Researcher: The site on this YugN-like family protein from Bacillaceae mixes acidic, basic and greasy side chains across a strand and neighbouring helices. A binder has to cover the greasy parts while satisfying the polar ones, and the candidate is a 76-residue minibinder.

The target sequence is: MVFKDSGLAGTQKTFAELEKVMKKLGFTRWTWDYDHATYDMRFDDLDNKQTYYLRVRANCIQGRLESPRAVLKLEDPIMGRHILHHGMDYDAEIPQKFVQTAEQVIGTLKEQLEVA

The starting binder is: RNKMKKTLKLKIYPEGDVYNLYIILKGTQIEAIFDKSFFSSEEDVKRFARKSVMDVFGFTEEELEEEYNVKIELYQ

Folding the sequences together gives this model.
């Protein structure tokens, strides 16, 4: 699922600015290379034993990671269901309670990036 | 009064240089991870955890106090 109307896509921040906000909101960062950062928040449905991730991707458009002055451009947030062995199913139906919670988190993220 | 307050558990686990915060409401668990360097005291950690649940679920302070039985545990 893609949150297409998030207002985040195309937002540009330095790595220092973005990292500060994302860490303050409790996201975990994955950085595999000098050009991409992935921020995840884990959502567990304990009754059905299903795991979902809210994921915010950022692409380095100037400099390189993890330089605090690197400039990153955000994509729209996505949510997928975790599948065995490192997989994400972005076509899986997302429980409405998680969609609503993700939209709340995204709204907070947008507000805090605007003041960063 | 409304005797059926919902239970909201905030479980905080130290793990190396971070705290893992588990926000548990009914059959839902959300994990948030924070650097220990953000906090100066145990009270600061617990206060921040409570604020995080308001940010994640969008609760007002009044809703949290009136509708929920909030249990905050910091583990060692």
């Amino acid at each position: 699922m893609v949150f297409k109307d998030s207002g985040l896509a195309g937002t540009q921040k330095t790595f220092a600015e973005l990292e500060k906000v994302m860490k303050k909101l409790g996201f975990t960062r994955w950085t595999w290379d000098y050009d991409h950062a992935t921020y995840d928040m884990r959502f567990d449905d304990l009754d059905n034993k299903q795991t979902y991730y809210l994921r915010v991707r950022a692409n380095c458009i100037q400099g390189r990671l993890e330089s605090p002055r690197a400039v990153l451009k955000l994509e729209d947030p996505i949510m997928g269901r975790h599948i065995l062995h490192h997989g994400m199913d972005y076509d899986a139906e997302i429980p409405q309670k998680f969609v609503q919670t993700a939209e709340q988190v995204i709204g907070t993220l947008k507000e805090q990036l605007e003041v960063a | 009064r409304n005797k059926m307050k919902k239970t909201l558990k905030l479980k905080i686990y130290p793990e190396g240089d971070v705290y893992n915060l588990y926000i548990i409401l009914k059959g839902t668990q959300i994990e948030a991870i924070f650097d220990k360097s953000f906090f100066s005291s145990e009270e600061d950690v617990k206060r921040f955890a409570r604020k995080s649940v308001m940010d994640v679920f969008g609760f007002t302070e009044e809703e949290l106090e009136e509708e929920y039985n909030v249990k905050i545990e910091l583990y060692q």

How do they meet?

Modeller: All structures and outcomes here are computed, with each effect coming from a comparison of predicted interfaces rather than a measurement. The binder's third strand and the loop before it make backbone hydrogen bonds to target L46, D44, R42 and G26. Binder I30 rests on target M41 and F43, and the binder's first helix reaches target V105.

Researcher: The first round is E31Q. The binder's glutamate, in that third strand, shares a backbone hydrogen bond with target R42. What happens without its charge?

Modeller: Predicted affinity rises, and this becomes the working design. Q31 keeps the backbone bond and also lies against R42. Giving up an acid beside an arginine might look costly, but the glutamate has no salt bridge to lose, and the closer packing may explain the gain.

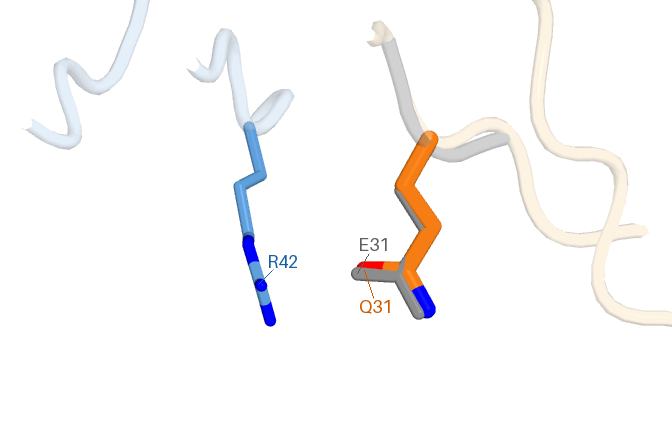
Binder change E31Q beside target R42, with the old side chain in gray, the new one in orange and target residues in blue. Dashes in these pictures mark polar contacts in a single prediction; the text follows the consensus of the predictions, so the two can differ.

Researcher: What about F38Y, in a binder loop where the phenylalanine leans on target K23?

Modeller: It ranks lower and is dropped. Y38 holds no lasting contact with the target. Perhaps the added hydroxyl favors a position that draws the ring off the lysine's hydrocarbon stem.

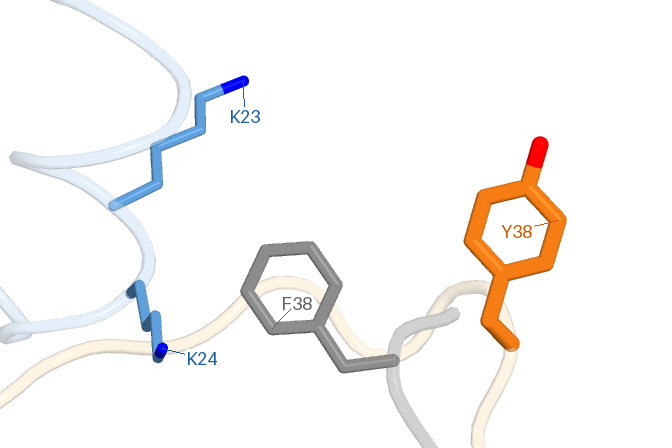
Binder change F38Y with target K23 and K24.

Researcher: Q31D replaces the glutamine that bonds to target R42 through the backbone and lies against it.

Modeller: Computed binding goes down sharply, with no reliable placement of the binder, so Q31 stays. Charge alone is an unlikely cause, since the starting design docks with glutamate here. Aspartate is shorter and less suited to strands, which may disturb the pairing.

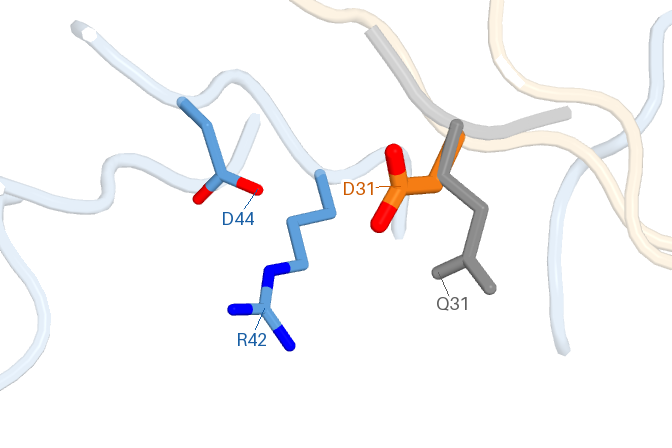
Binder change Q31D with target R42 and D44.

Researcher: How does I30F/D55Q fare? Binder I30 sits on target M41 and F43, while D55, in the binder's first helix, grazes target T108.

Modeller: The pair is predicted to be strongly deleterious and is set aside. No dependable complex emerges. A larger ring could crowd the hydrophobic patch, but neither change can be blamed separately.

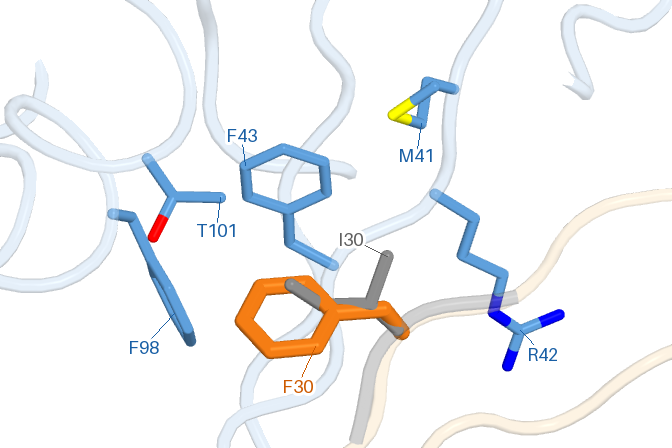
Binder change I30F with target M41, R42, F43, F98 and T101.

Researcher: Take T28F/G58N. The binder's T28 hydrogen-bonds to target K97 and touches F98, and its loop residue G58 just brushes target Q104.

Modeller: That ranks far lower and is discarded. The binder's position becomes uncertain, leaving no contacts to interpret. Either extra bulk at the start of the strand or the loss of a flexible glycine could be responsible.

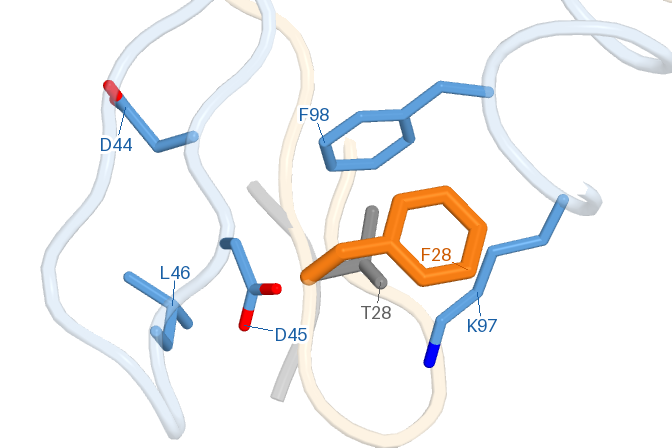
Binder change T28F with target D44, D45, L46, K97 and F98.

Researcher: And D55I alone, where the binder's aspartate only skims target T108?

Modeller: It is predicted to be neutral, so the working design keeps D55. The isoleucine does settle against T108, a reasonable partner given threonine's methyl group, but the added contact brings no evident benefit.

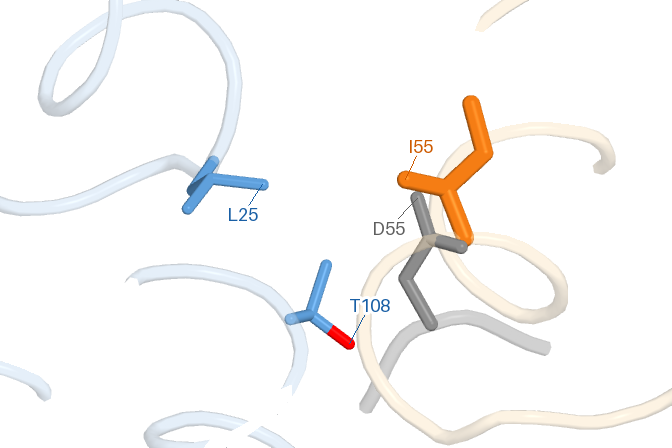
Binder change D55I with target L25 and T108.

Researcher: D35S alters the far end of the binder's third strand, where the aspartate forms a salt bridge with target K23.

Modeller: This is expected to reduce affinity, and D35 is retained. Serine makes no persistent target contact. It probably loses the charge pairing without offering the lysine anything in exchange.

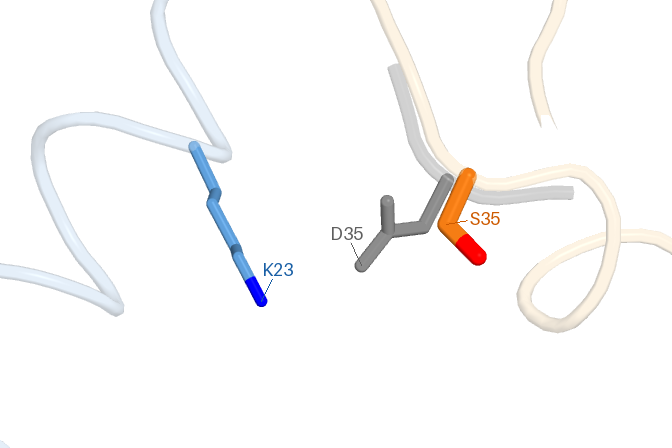
Binder change D35S with target K23.

Researcher: Next is Q29E. Binder Q29 pairs with the backbone of target D44, makes another hydrogen bond to that residue and rests on L46.

Modeller: Predicted affinity falls steeply, so the change is rejected. The backbone bond and the L46 contact survive, but the additional hydrogen bond is gone and a negative charge now sits near D44. Since the shape hardly differs, swapping a hydrogen-bond donor for a repelling acid is the likely cause.

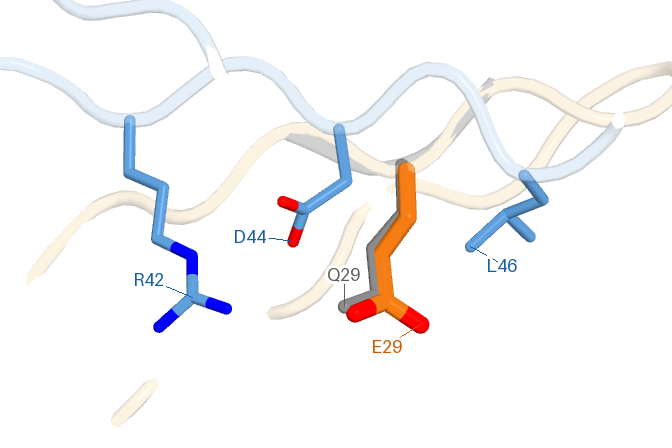
Binder change Q29E with target R42, D44 and L46.

Researcher: What does I33V do? The binder's isoleucine shares a backbone hydrogen bond with target G26.

Modeller: Computed binding goes up, and V33 joins Q31 in the working design. Valine makes the same backbone bond. Both residues are branched and suit a strand, and the contacts don't explain why the smaller one is preferred.

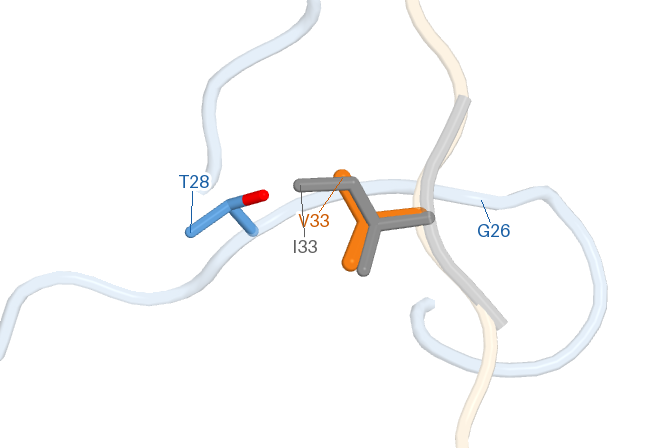
Binder change I33V with target G26 and T28.

Researcher: A32L/F34H changes its neighbours. Binder A32 touches target G26, and F34 spreads over target K24, L25 and G26.

Modeller: Together they are expected to enhance affinity, and both are carried forward. L32 reaches target M41 as well as G26, while H34 trades the phenylalanine's packing for a hydrogen bond to the backbone of target K23. The binder's helix adjusts too: F48 and D55 gain packing on target K24 and T108, while V56 and F57 lose it on target L25 and V105. Greater hydrophobic reach and a new polar bond could both help, but their shares can't be separated.

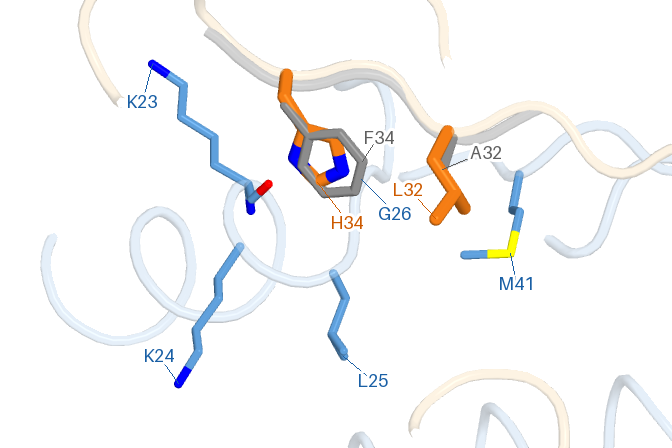
Binder changes A32L and F34H with target K23, K24, L25, G26 and M41.

Researcher: Consider Q29L/F57P. Binder Q29 still engages target D44 and L46, and F57, in the binder's helix, lies on target T101.

Modeller: The variant ranks much lower, has no trustworthy docking arrangement and goes no further. Leucine cannot hydrogen-bond through its side chain, and proline tends to disrupt helices. Either or both might matter.

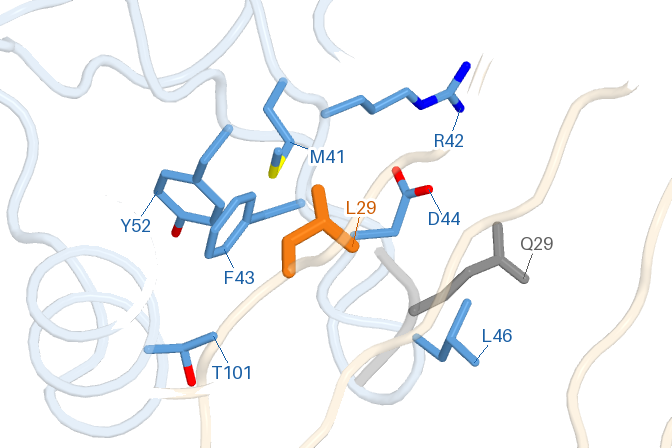
Binder change Q29L, laid onto the earlier design's pose, with target M41, R42, F43, D44, L46, Y52 and T101.

Researcher: What about F57L by itself, replacing that binder ring on target T101?

Modeller: Predicted affinity is essentially unchanged, and F57 stays. Leucine only brushes target T101 and Q104. The ring's fuller contact seems dispensable, at least when its replacement is hydrophobic and comfortable in a helix.

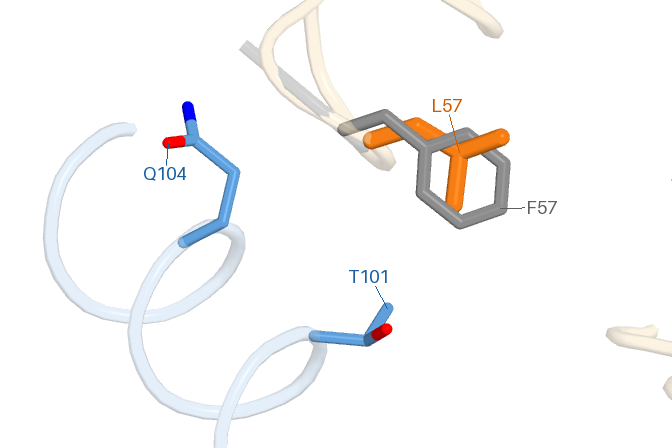
Binder change F57L with target T101 and Q104.

Researcher: K26E reverses a charge in a binder loop, where the lysine has only glancing contact with target K97.

Modeller: The two rank about level, so the working design is left alone. Glutamate is just as marginal a neighbour to K97. Opposite charges might be expected to help, but these are probably too loosely associated to count.

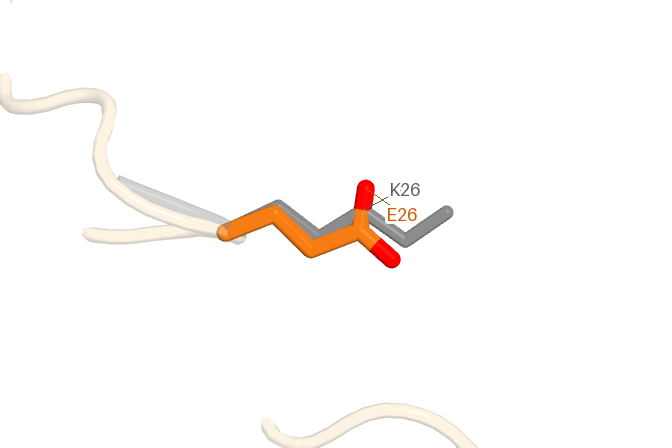
Binder change K26E, with no target residue close enough to be drawn.

Researcher: Now I30F/D35P. Binder I30 covers target M41 and F43, and D35 has its salt bridge to target K23.

Modeller: The combination is predicted to be neutral and isn't adopted. F30 keeps target F43 and exchanges M41 for F98 and T101, while P35 rests against K23. Binder H34 gains a bond to the backbone of target K24 and contact with L25. Binder T28 now packs on target K97 instead of hydrogen-bonding to it, and binder F48 and D55 lose their packing on target K24 and T108.

So phenylalanine can fit at position 30, although both the accompanying change and the background differ from its earlier round. The salt bridge also seems replaceable here, perhaps because proline supplies contact that serine doesn't, though gains and losses may be cancelling.

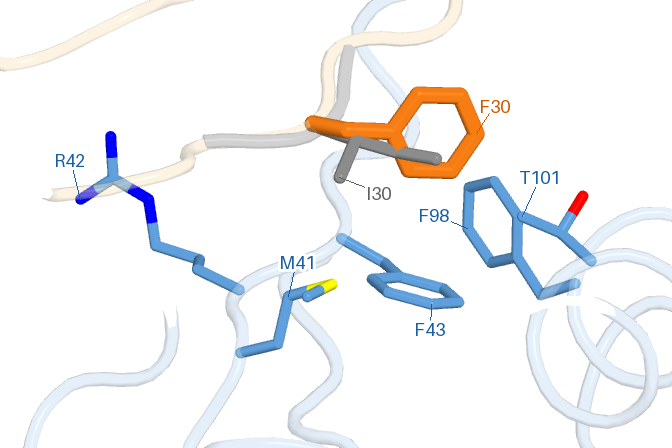
Binder change I30F with target M41, R42, F43, F98 and T101.

Researcher: Q29K/E42D pairs the binder glutamine facing target D44 and L46 with a binder helix residue that has no regular target contact.

Modeller: Computed binding holds steady, and neither is kept. K29 preserves the backbone bond and lies along D44 and L46, while binder D42 stays out of the interface. Lysine forms no salt bridge, but it avoids the repulsion that glutamate seems to meet.

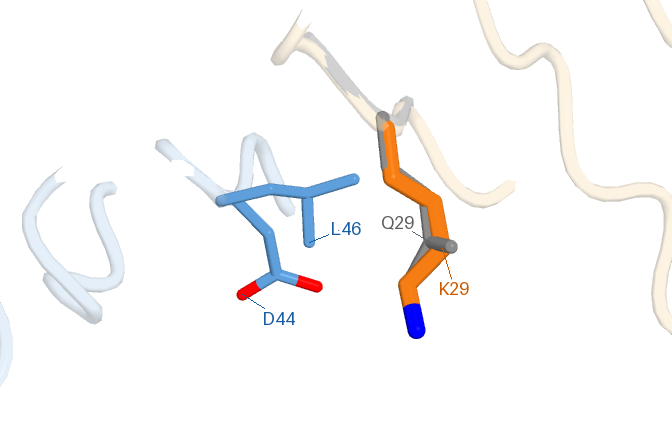
Binder change Q29K with target D44 and L46.

Researcher: How about F38M/D55I? In this working design, binder F38 no longer holds a target contact, and D55 touches target T108 and makes a hydrogen bond to it involving backbone.

Modeller: There is no clear shift in rank, so both are passed over. M38 skims target K23 and K24. I55 gives up the hydrogen bond and packs against target L25 and T108. As before, a greasier residue there brings no apparent advantage.

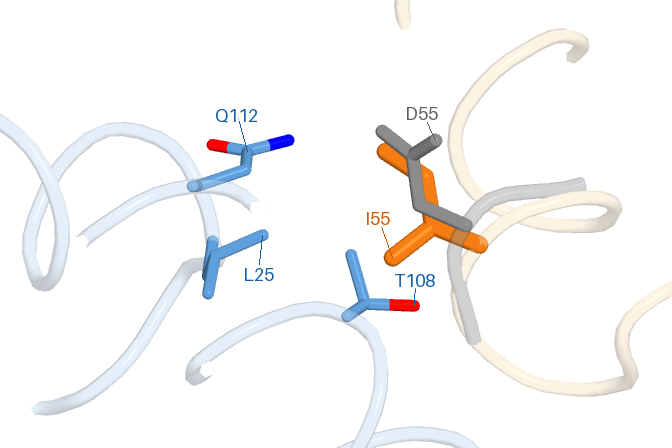
Binder change D55I with target L25, T108 and Q112.

Researcher: T28A trims the binder threonine that hydrogen-bonds to target K97 and rests on F98.

Modeller: Predicted affinity hardly moves, and the threonine remains. Alanine still touches F98. Binder I24, K26 and V56 pick up contacts with target L46, K97 and L25, respectively. Meanwhile binder Q29 loses its extra bond to target D44, F48 leaves target K24, and D55 loses its bond to target T108. The K97 hydrogen bond appears optional, possibly because the interface resettles.

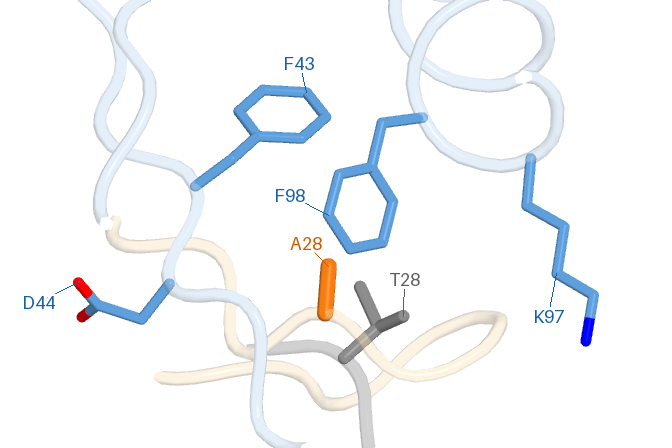
Binder change T28A with target F43, D44, K97 and F98.

Researcher: And Q29K/R47A? That again replaces the binder glutamine beside target D44 and L46, along with a helix arginine lacking any lasting target contact.

Modeller: It too is predicted to be neutral, leaving the working design as it is. K29 again keeps the backbone bond and rests on D44 and L46, and A47 makes no stable contact. This supports lysine being tolerated at position 29 without being an improvement.

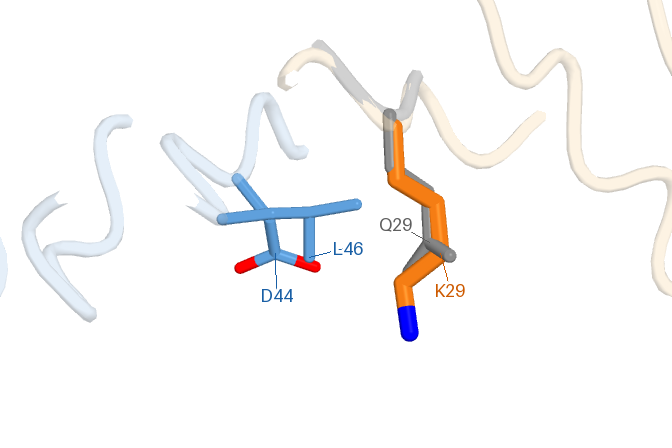
Binder change Q29K with target D44 and L46.

Researcher: Q29D/V33Q alters that same binder glutamine and the valine whose backbone bonds to target G26.

Modeller: Computed binding goes down, and the pair is dropped. Both backbone bonds persist, and binder H34 gains one to the backbone of target K24. D29 still touches L46 but loses the extra hydrogen bond and brings its charge close to target D44. Repulsion would fit the glutamate result, though V33Q may contribute.

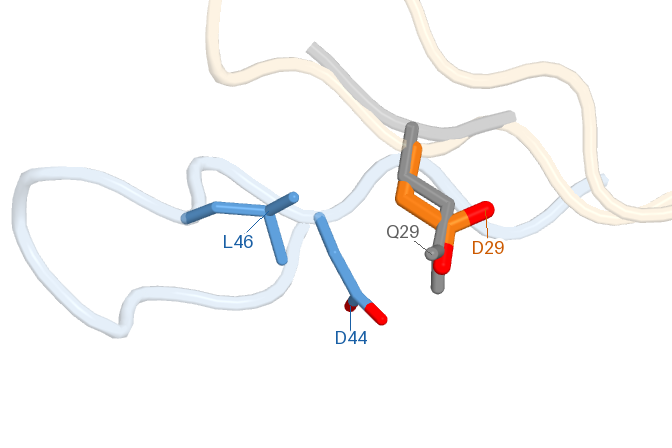
Binder change Q29D with target D44 and L46.

Researcher: Which design comes out best overall?

Modeller: The one carrying E31Q/A32L/I33V/F34H. It ranks far higher than the start and has a confidently predicted interface, though whether it really binds is unknown.

Its sequence is: RNKMKKTLKLKIYPEGDVYNLYIILKGTQIQLVHDKSFFSSEEDVKRFARKSVMDVFGFTEEELEEEYNVKIELYQ

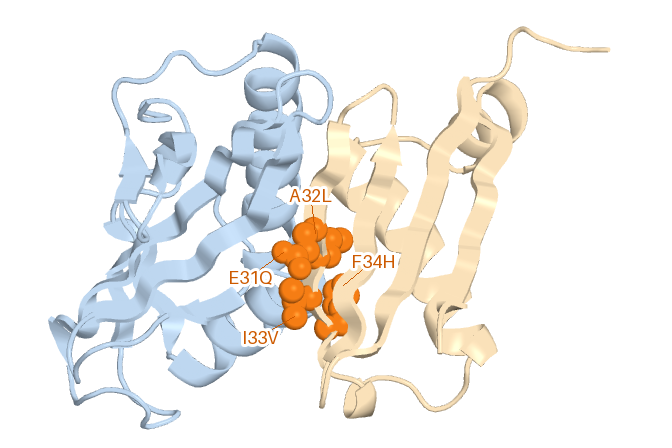
The final complex, with the target in pale blue, the binder in pale orange and side chains that differ from the start as orange spheres.

Researcher: What does this target want from a binder?

Modeller: The predictions favor a strand-led interface, with binder positions 27, 29, 31 and 33 bonding to the backbone of target L46, D44, R42 and G26. Glutamine suits 31, and valine beats isoleucine at 33. Position 29, facing target D44, takes glutamine or lysine. Hydrophobic side chains at 30 and 32 cover target M41 and F43, with L32 favored in combination with H34, which bonds to the backbone of target K23. Position 35 seems to need some contact with that lysine, such as aspartate's salt bridge, and a small residue at 28 is enough against target F98.

The binder's helix adds support through F48, D55, V56 and F57, though the single changes at 55 and 57 make little difference. Above all, the predictions argue against an acid at 29 and aspartate at 31, and less strongly against serine at 35 and tyrosine at 38. Bulk at 28 and proline at 57 are suspect, but each appears only alongside another change.